# Designing a minibinder for a bacterial DUF985 domain-containing protein

Sequence of the target, a bacterial DUF985 domain-containing protein: MCLLLATIVTFSVTHKQMDEVMMSRNPQDAQAIKTLLGLKPLPQEGGFYRETYRSACTIAGAGLPASYEGDRNAGTAIYFLLTPEEHSAWHVLPSDELFHFYLGDPVVMTQLPPGGGVDTQTLGVDLAAGQRPQVLVPGGAWQACRLAAGGALALLGCTVAPGFDFRDFHVATPEEVDRLAERNPTASEEIRRLAPRAHRS

Starting binder: SEEMMKAITKDTYNFLVDLARLAEDGATEKELRAEVEIFRKALEKKYGLRFKLTLALEDSEEEDGDDRKTVSSLTLEIPQNQ

The predicted pose of the binder on its target:
């Protein structure tokens, strides 16, 4: 029998241990990335970001769909960092957003297109496992994401076209999260898990 | 190798904490097992070893009417090339 020579370790955890680990979990690599890239908290959504690109090409409001108020740059890009404590809460933009995986641990993304359905994708570099380093969120789709369990950090890029403006940025209210979960019963728990954290006080 | 085992143990414990929290928040068995598969592959890539992970779940004693699960344990096995 070939069962004799394996390392076997069994893990369990209590609620107290879970709280202790979360309080003591302080990824130094994430802090270094924040410092090196000049990242700051992203209000309401969560995570850490810095805008690195804003196109000098401007699209006049008259050339944009009616959902846009005023002019927009043709495109914008940011660095976006997730940590175990910070998920990207449910939000929607009228513009398309491309996510680019740069480094770190996989990111589980859920999208809710306006036409219905639930689209779940994993940002990462393991192509054979179905991960993709580039994922599109079409304008009008609700989107949220988090680190896969056990992840310490993920550094992403996000490009938005027409360019990002906080006038377009809508983070889900608690009532909207409830409605999204009710409309998507197969994903209702993930939807609720990725709610804004009470607007983080 | 001893230092590697400490790192694997820390990574696995952090994963278990995250997984148990997902379960508390109502993640389905299918969702929990998908997370285990993501983590198993991440471990293999990080450490260059094969790993087997066995997840043990229990039905929740509270609020019946849900198929809510709790994480009982996670067993990590590193086969010896057999």
């Amino acid at each position: 029998m070939c069962l004799l020579l394996a390392t076997i370790v069994t893990f369990s955890v209590t609620h107290k241990q879970m709280d202790e680990v979360m309080m003591s979990r302080n990824p130094q690599d994430a802090q270094a990335i924040k410092t090196l890239l000049g990242l700051k908290p992203l209000p309401q959504e969560g995570g850490f970001y810095r805008e690195t690109y804003r196109s000098a090409c401007t699209i006049a409001g008259a050339g944009l769909p009616a959902s846009y108020e005023g002019d927009r740059n043709a495109g914008t890009a940011i660095y976006f960092l997730l940590t175990p404590e910070e998920h990207s809460a449910w939000h929607v933009l009228p513009s398309d957003e491309l996510f680019h995986f740069y480094l770190g641990d996989p990111v589980v993304m859920t999208q809710l297109p306006p036409g219905g359905g639930v689209d779940t994708q994993t940002l990462g570099v393991d192509l054979a496992a179905g991960q993709r380093p580039q994922v599109l969120v079409p304008g009008g789709a609700w989107q949220a994401c988090r680190l896969a369990a056990g992840g310490a950090l993920a550094l992403l890029g996000c490009t938005v076209a027409p360019g990002f403006d906080f006038r377009d940025f809508h983070v889900a209210t608690p009532e909207e999260v409830d409605r999204l979960a009710e409309r998507n019963p197969t994903a209702s728990e993930e939807i609720r898990r990725l709610a804004p954290r009470a607007h983080r006080s | 190798s001893e230092e590697m085992m400490k790192a694997i143990t820390k990574d696995t414990y952090n994963f278990l904490v995250d997984l148990a929290r997902l379960a508390e928040d109502g993640a389905t068995e299918k969702e929990l097992r998908a997370e285990v598969e993501i983590f198993r592959k991440a471990l293999e890539k990080k450490y260059g070893l094969r790993f087997k992970l066995t997840l043990a779940l229990e039905d929740s004693e509270e609020e019946d009417g849900d198929d809510r699960k709790t994480v009982s344990s996670l067993t990590l096995e590193i086969p010896q090339n057999q």

All structures and outcomes here are computed predictions, and none has been measured in the laboratory.

## Design 1: Thr9Ser/Asp25Glu

In the binder's first helix, Thr9 packs against target Phe11, while Asp25 grazes target Glu189 and Arg193. With these substitutions included, the binder is predicted to track the starting design closely, so the latter remains the incumbent. Ser9 still meets Phe11, and the longer Glu25 forms a salt bridge with Arg193, without an evident net benefit.

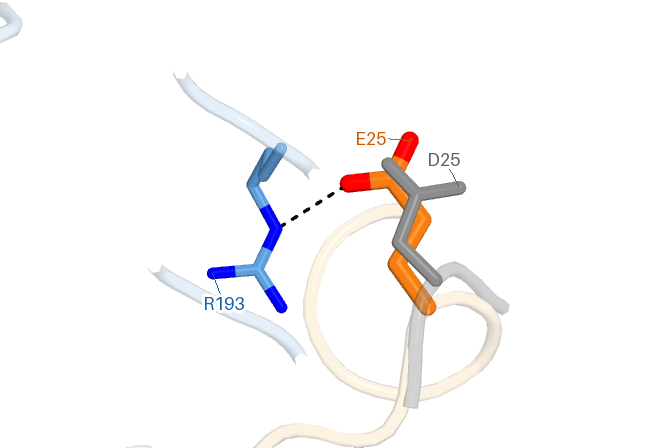
Asp25Glu beside target Arg193, with the old side chain gray, the new one orange and the target blue. The close-ups each come from a single predicted structure, whose polar contacts are dashed; the description keeps to bonds found in a majority of the models.

## Design 2: Thr9Ile/Arg21Gln/Gln80Asn

Binder Thr9 touches target Phe11, and Arg21, on the same helix, rests on target Met18 and pairs with target Asp19. Gln80, in the binder's tail, contacts target Leu5 through packing and a backbone hydrogen bond. The variant is thought to leave the binder less able to bind. No reliable pose emerges. Neutral glutamine cannot keep the salt bridge, which may contribute.

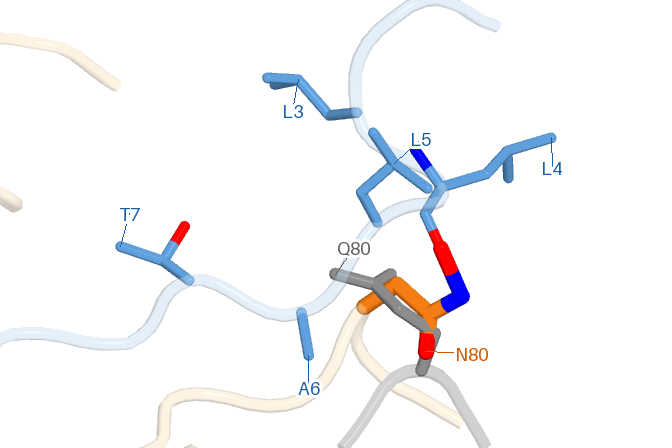
Gln80Asn beside target residues Leu3 through Thr7.

## Design 3: Met5Trp/Asn14Gln/Thr75Leu

On the binder's first helix, Met5 brushes target Thr7 and Asn14 lies against target Arg25. Thr75, in its second strand, hydrogen-bonds to target Thr10. The predicted effect on binding is negative, and the model cannot place the binder with confidence. Leucine lacks threonine's hydroxyl, a possible cost that cannot be separated from the other two changes.

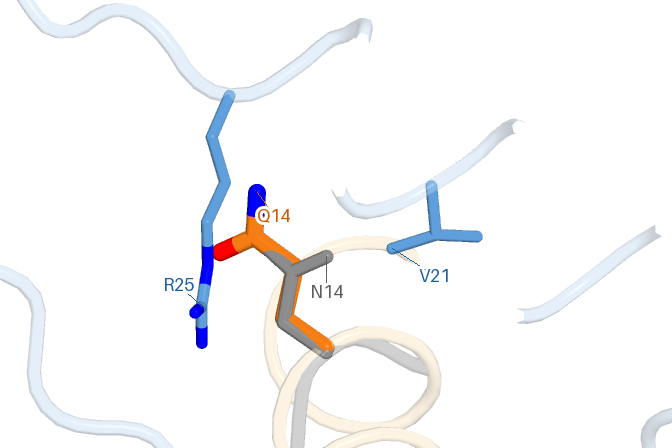
Asn14Gln near target Val21 and Arg25.

## Design 4: Leu74Lys/Ile78Thr/Gln80Lys

Binder Leu74, Ile78 and Gln80 make backbone hydrogen bonds with target Phe11, Thr7 and Leu5, respectively, pairing the binder's second strand and tail with the target chain. The variant is expected to lose much affinity, and its pose is uncertain. Backbone bonds need no particular side chain, but replacing two hydrophobic residues with polar ones may weaken the packing that supports them.

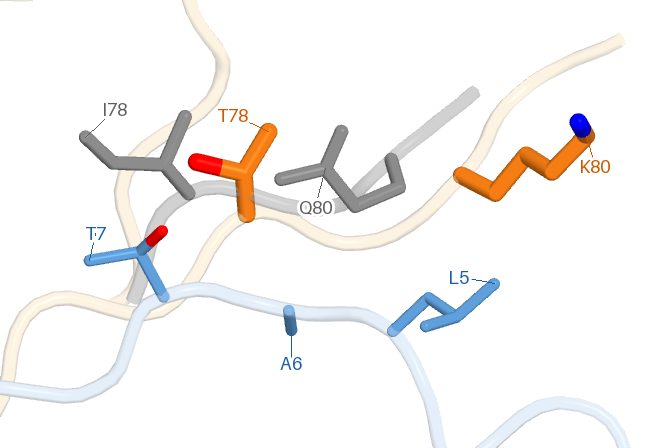
Ile78Thr/Gln80Lys overlaid on the incumbent's pose, with target Leu5, Ala6 and Thr7.

## Design 5: Lys41Arg/Leu74Phe/Gln80Trp

Lys41, in the binder's second helix, touches target Ala129. Binder Leu74 bonds to the backbone of target Phe11, and Gln80 both bonds to and rests on target Leu5. Predicted engagement with the target intensifies greatly, and this design becomes the incumbent.

Arg41 keeps Ala129 and adds a salt bridge to target Asp126. Phe74 now packs against Phe11, and Trp80 covers target Leu5 and Ala6, both retaining their backbone bonds. Aromatic side chains plausibly reinforce the strand pairing by burying nonpolar surface, although no single substitution can be credited. Elsewhere, binder Asp25 pairs with target Arg193 and Ile38 reaches target Ala148, while Arg21 exchanges target Met18 and Asp19 for Met22.

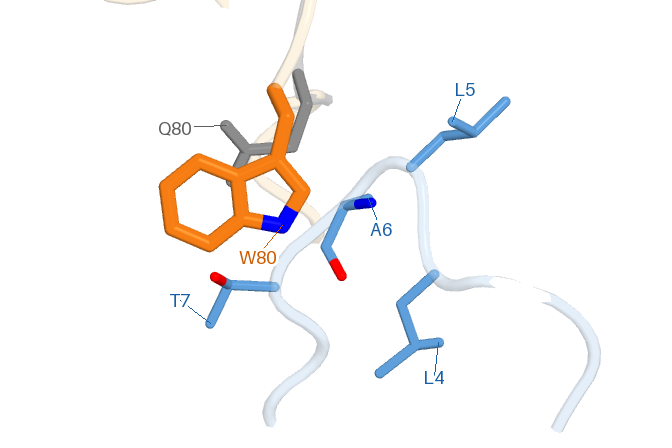
Gln80Trp beside target Leu4, Leu5, Ala6 and Thr7.

## Design 6: Arg21Trp/Asp25Asn

In the incumbent's first helix, Arg21 lies against target Met22 and Asp25 forms a salt bridge with target Arg193. As long as these substitutions are included, the binder is predicted to fall far short of the incumbent. No dependable pose is found. Asparagine removes the charge facing Arg193, and a rigid indole may fit poorly where arginine can bend.

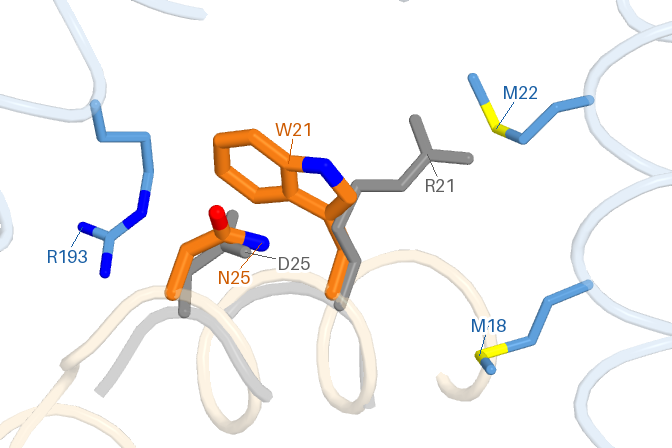
Arg21Trp/Asp25Asn overlaid on the incumbent's pose, with target Met18, Met22 and Arg193.

## Design 7: Arg21Leu/Ile38Phe/Glu77His

Binder Arg21 touches target Met22, Ile38 in the second helix sits against target Pro106 and Ala148, and Glu77 in the second strand meets target Ile8. The variant is thought to be far less able to bind. Its placement is unresolved, so crowding by the larger ring at position 38 is only one candidate explanation.

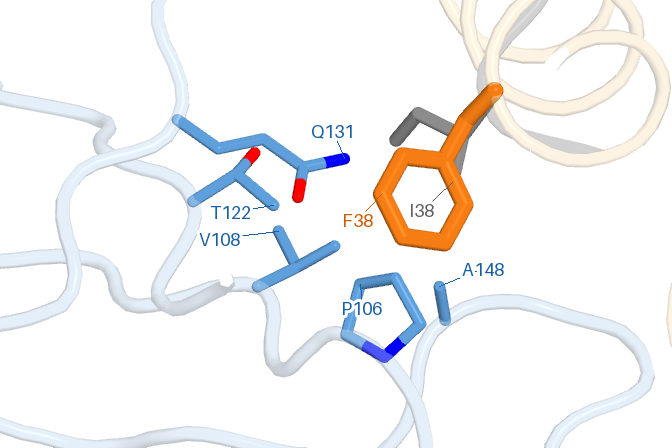
Ile38Phe overlaid on the incumbent's pose, among target Pro106, Val108, Thr122, Gln131 and Ala148.

## Design 8: Glu24Ser/Gly26Asn/Pro79Ile

All three binder residues make only glancing contact with the target: helical Glu24 with His15 and Met18, loop residue Gly26 with Glu189 and Arg193, and strand residue Pro79 with Leu5 and Ala6. The computed effect on binding is strongly negative.

Ser24 has no stable partner, whereas Asn26 reaches target Glu189 and Ile79 reaches target Leu4. Binder Asp25 still touches target Arg193 but cedes its salt bridge to binder Glu31. These contacts hardly explain so large a decline, and the glycine and proline may matter for backbone shape.

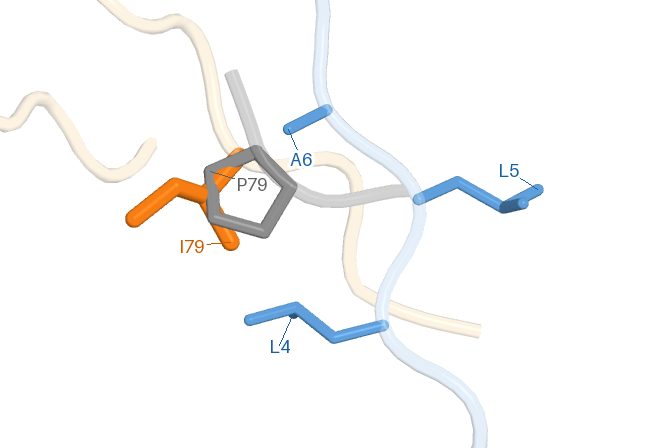
Pro79Ile beside target Leu4, Leu5 and Ala6.

## Design 9: Tyr13Gln/Asp25Glu

On the binder's first helix, Tyr13 packs against target Val13 and Gln17, and Asp25 pairs with target Arg193. The variant is predicted to gain affinity and becomes the incumbent. Gln13 contacts target Phe11 and Val21 instead, while Glu25 keeps the salt bridge and also packs against Arg193. A slimmer residue at 13 and a longer acid at 25 may seat the helix better. Asp25Glu brings no evident gain in design 1, however, so its own share is uncertain.

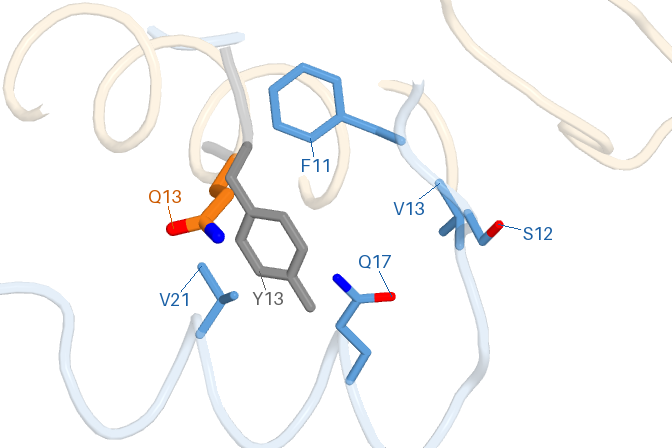
Tyr13Gln among target Phe11, Ser12, Val13, Gln17 and Val21.

## Design 10: Leu22Glu/Ile78Asn/Pro79Trp

Leu22, in the binder's first helix, packs against target Arg146 and Arg193. In the second strand, Ile78 bonds to the backbone of target Thr7, and Pro79 skims target Leu5 and Ala6. Predicted engagement fades sharply, with no trustworthy pose. An acid might seem suited to two arginines, but their side chains also offer nonpolar surface that leucine may cover better. Asparagine is also a poorer strand former than isoleucine.

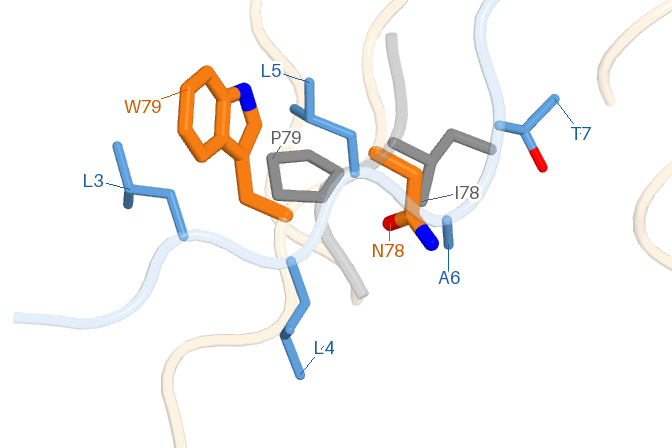
Ile78Asn/Pro79Trp beside target residues Leu3 through Thr7.

## Design 11: Glu35Asp/Phe39His/Phe74Asp

Glu35, in the binder's second helix, forms a salt bridge with target Arg146 and both packs against target Ala149 and hydrogen-bonds to its backbone. Binder Phe39 has no lasting target contact, while Phe74 pairs with and packs against target Phe11. With these substitutions, the binder is expected to underperform the incumbent by a wide margin. The model settles on no pose. Asp35 may be too short for its partners, Asp74 puts charge beside an aromatic ring, and His39 could disturb the binder's own fold.

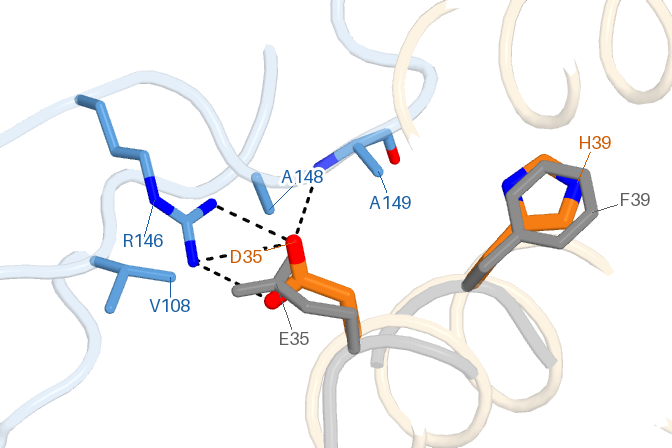
Glu35Asp/Phe39His near target Val108, Arg146, Ala148 and Ala149.

## Design 12: Leu16Val/Phe39Gln/Glu77Arg

Leu16, in the binder's first helix, packs against target Phe11 and Val13. Binder Phe39 makes no steady contact with the target, and Glu77 touches target Ala6 and Ile8. The variant is thought to leave the binder much less able to bind, and its position is uncertain. Valine has less reach and suits helices less well than leucine, though losing the ring at 39 or reversing the charge at 77 could matter as much.

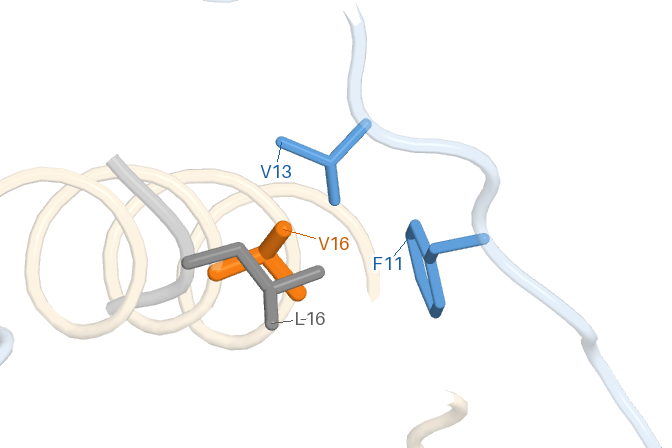
Leu16Val overlaid on the incumbent's pose, with target Phe11 and Val13.

## Design 13: Met5Ile/Arg21Ala

In the incumbent's first helix, Met5 only brushes target Thr7 and Val9, and Arg21 just reaches target Met18. The predicted effect on binding is strongly negative. Neither new residue holds a target contact, but losing such light touches does not account for the outcome. Every design that replaces Arg21 fares worse, although always with other substitutions present.

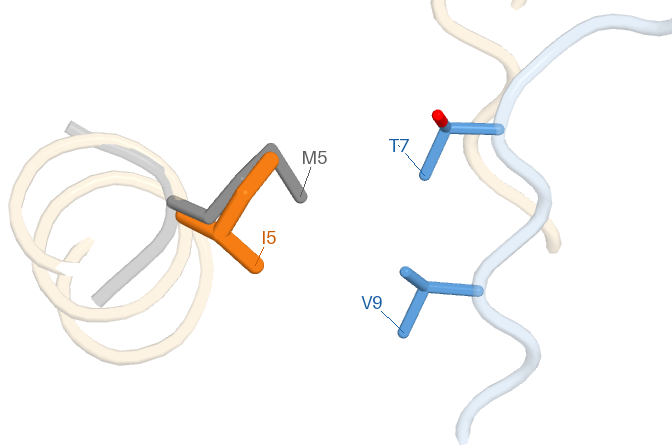
Met5Ile near target Thr7 and Val9.

## Design 14: Thr9Ser/Lys45Arg/Glu62Asp

Binder Thr9 packs against target Phe11, Lys45 in the second helix grazes target Val125, and Glu62 in the first strand has no regular target partner. The variant is expected to gain affinity and becomes the incumbent. Arg45 packs against Val125 and forms a salt bridge with target Asp126, while Ser9 only skims Phe11 and Asp62 remains unengaged. Arginine's longer reach and broad charged group offer the likeliest explanation, though the substitution is not tested alone.

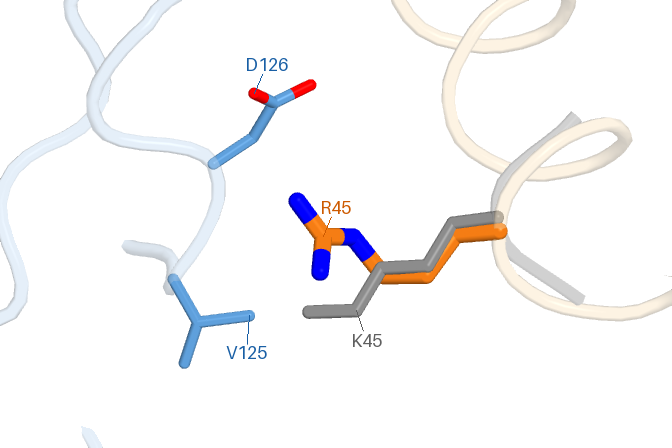
Lys45Arg beside target Val125 and Asp126.

## Design 15: Leu22Val/Ile78Val

Binder Leu22 spans target Arg146 and Arg193, and Ile78 makes a backbone bond with target Thr7. Predicted engagement with the target fades markedly. Val78 keeps the backbone bond, but Val22 touches only Arg193, whose salt bridge passes from binder Glu25 to Glu31. Binder Trp80 gains contact with target Thr7. Shortening residue 22 may loosen the packing around both arginines, although the smaller residue at 78 could also contribute.

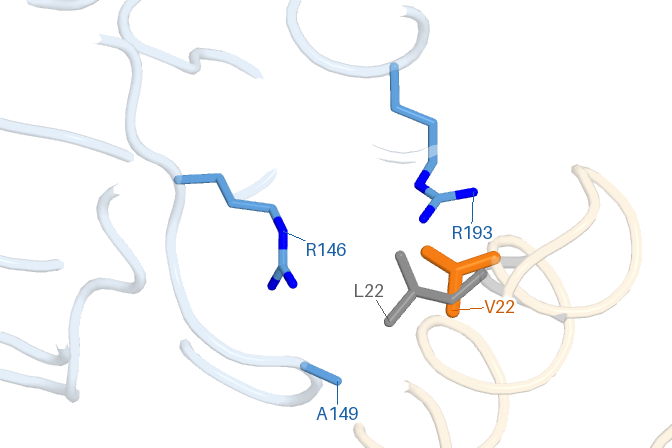
Leu22Val near target Arg146, Ala149 and Arg193.

## Design 16: Leu22Asp/Ile38Trp

Binder Leu22 lies against target Arg146 and Arg193, and Ile38 against target Pro106 and Ala148. With both replaced, the binder is predicted to trail the incumbent by far, and no convincing pose results. Aspartate, like glutamate and valine, may lack the nonpolar reach needed at 22. Tryptophan, like phenylalanine, may be too bulky at 38.

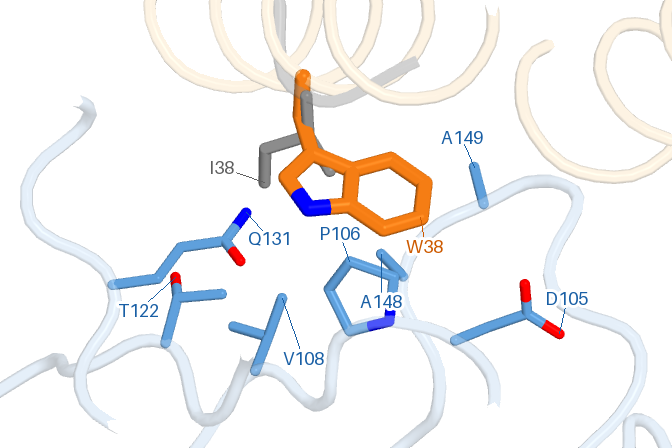
Ile38Trp overlaid on the incumbent's pose, near target Pro106, Val108, Thr122, Gln131 and Ala148.

## The resulting binder and the target's preferences

The best binder is design 14: SEEMMKAISKDTQNFLVDLARLAEEGATEKELRAEVEIFRRALERKYGLRFKLTLALEDSEDEDGDDRKTVSSFTLEIPWNQ

It carries Thr9Ser/Tyr13Gln/Asp25Glu/Lys41Arg/Lys45Arg/Glu62Asp/Leu74Phe/Gln80Trp. It is predicted to bind far better than the starting design, with a confidently modelled interface.

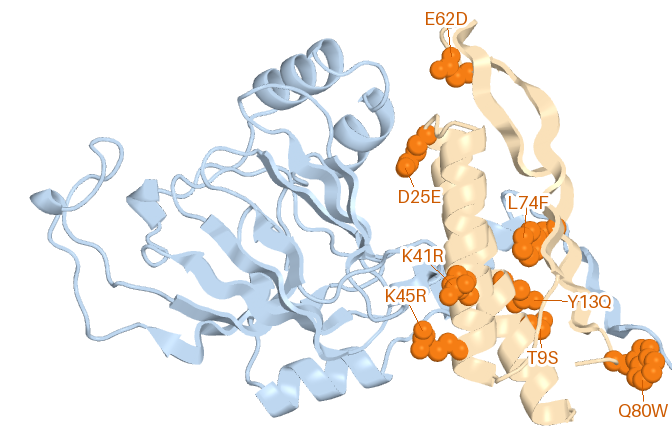
The final complex, with the target pale blue, the binder pale orange and the substituted side chains as orange spheres.

The predictions favor a binder strand whose residues 74, 76, 78 and 80 pair with the backbone of target Phe11, Val9, Thr7 and Leu5. Aromatic residues at 74 and 80 add packing, and Thr75 bonds to target Thr10. Along the binder's first helix, Thr12, Gln13 and Leu16 surround target Phe11, Val17 meets target Met18, Val21 and Met22, and Phe15 lies on target Ala149 and Gly150.

Around this packing, the models favor complementary charges: binder Asp18 for target Arg25, Glu25 for Arg193, Glu35 for Arg146, Arg41 and Arg45 for Asp126, and Arg68 for Glu189. They also favor keeping leucine at binder position 22 and isoleucine at 38 and 78.

Because every design combines substitutions, the cautions are inferences. The predictions disfavor acids or a shorter side chain at binder position 22, aromatic bulk at 38, charge at 74 and polar residues at 78. They also counsel against replacing Met5, Arg21, Phe39 or Pro79 merely because these binder residues make little contact with the target.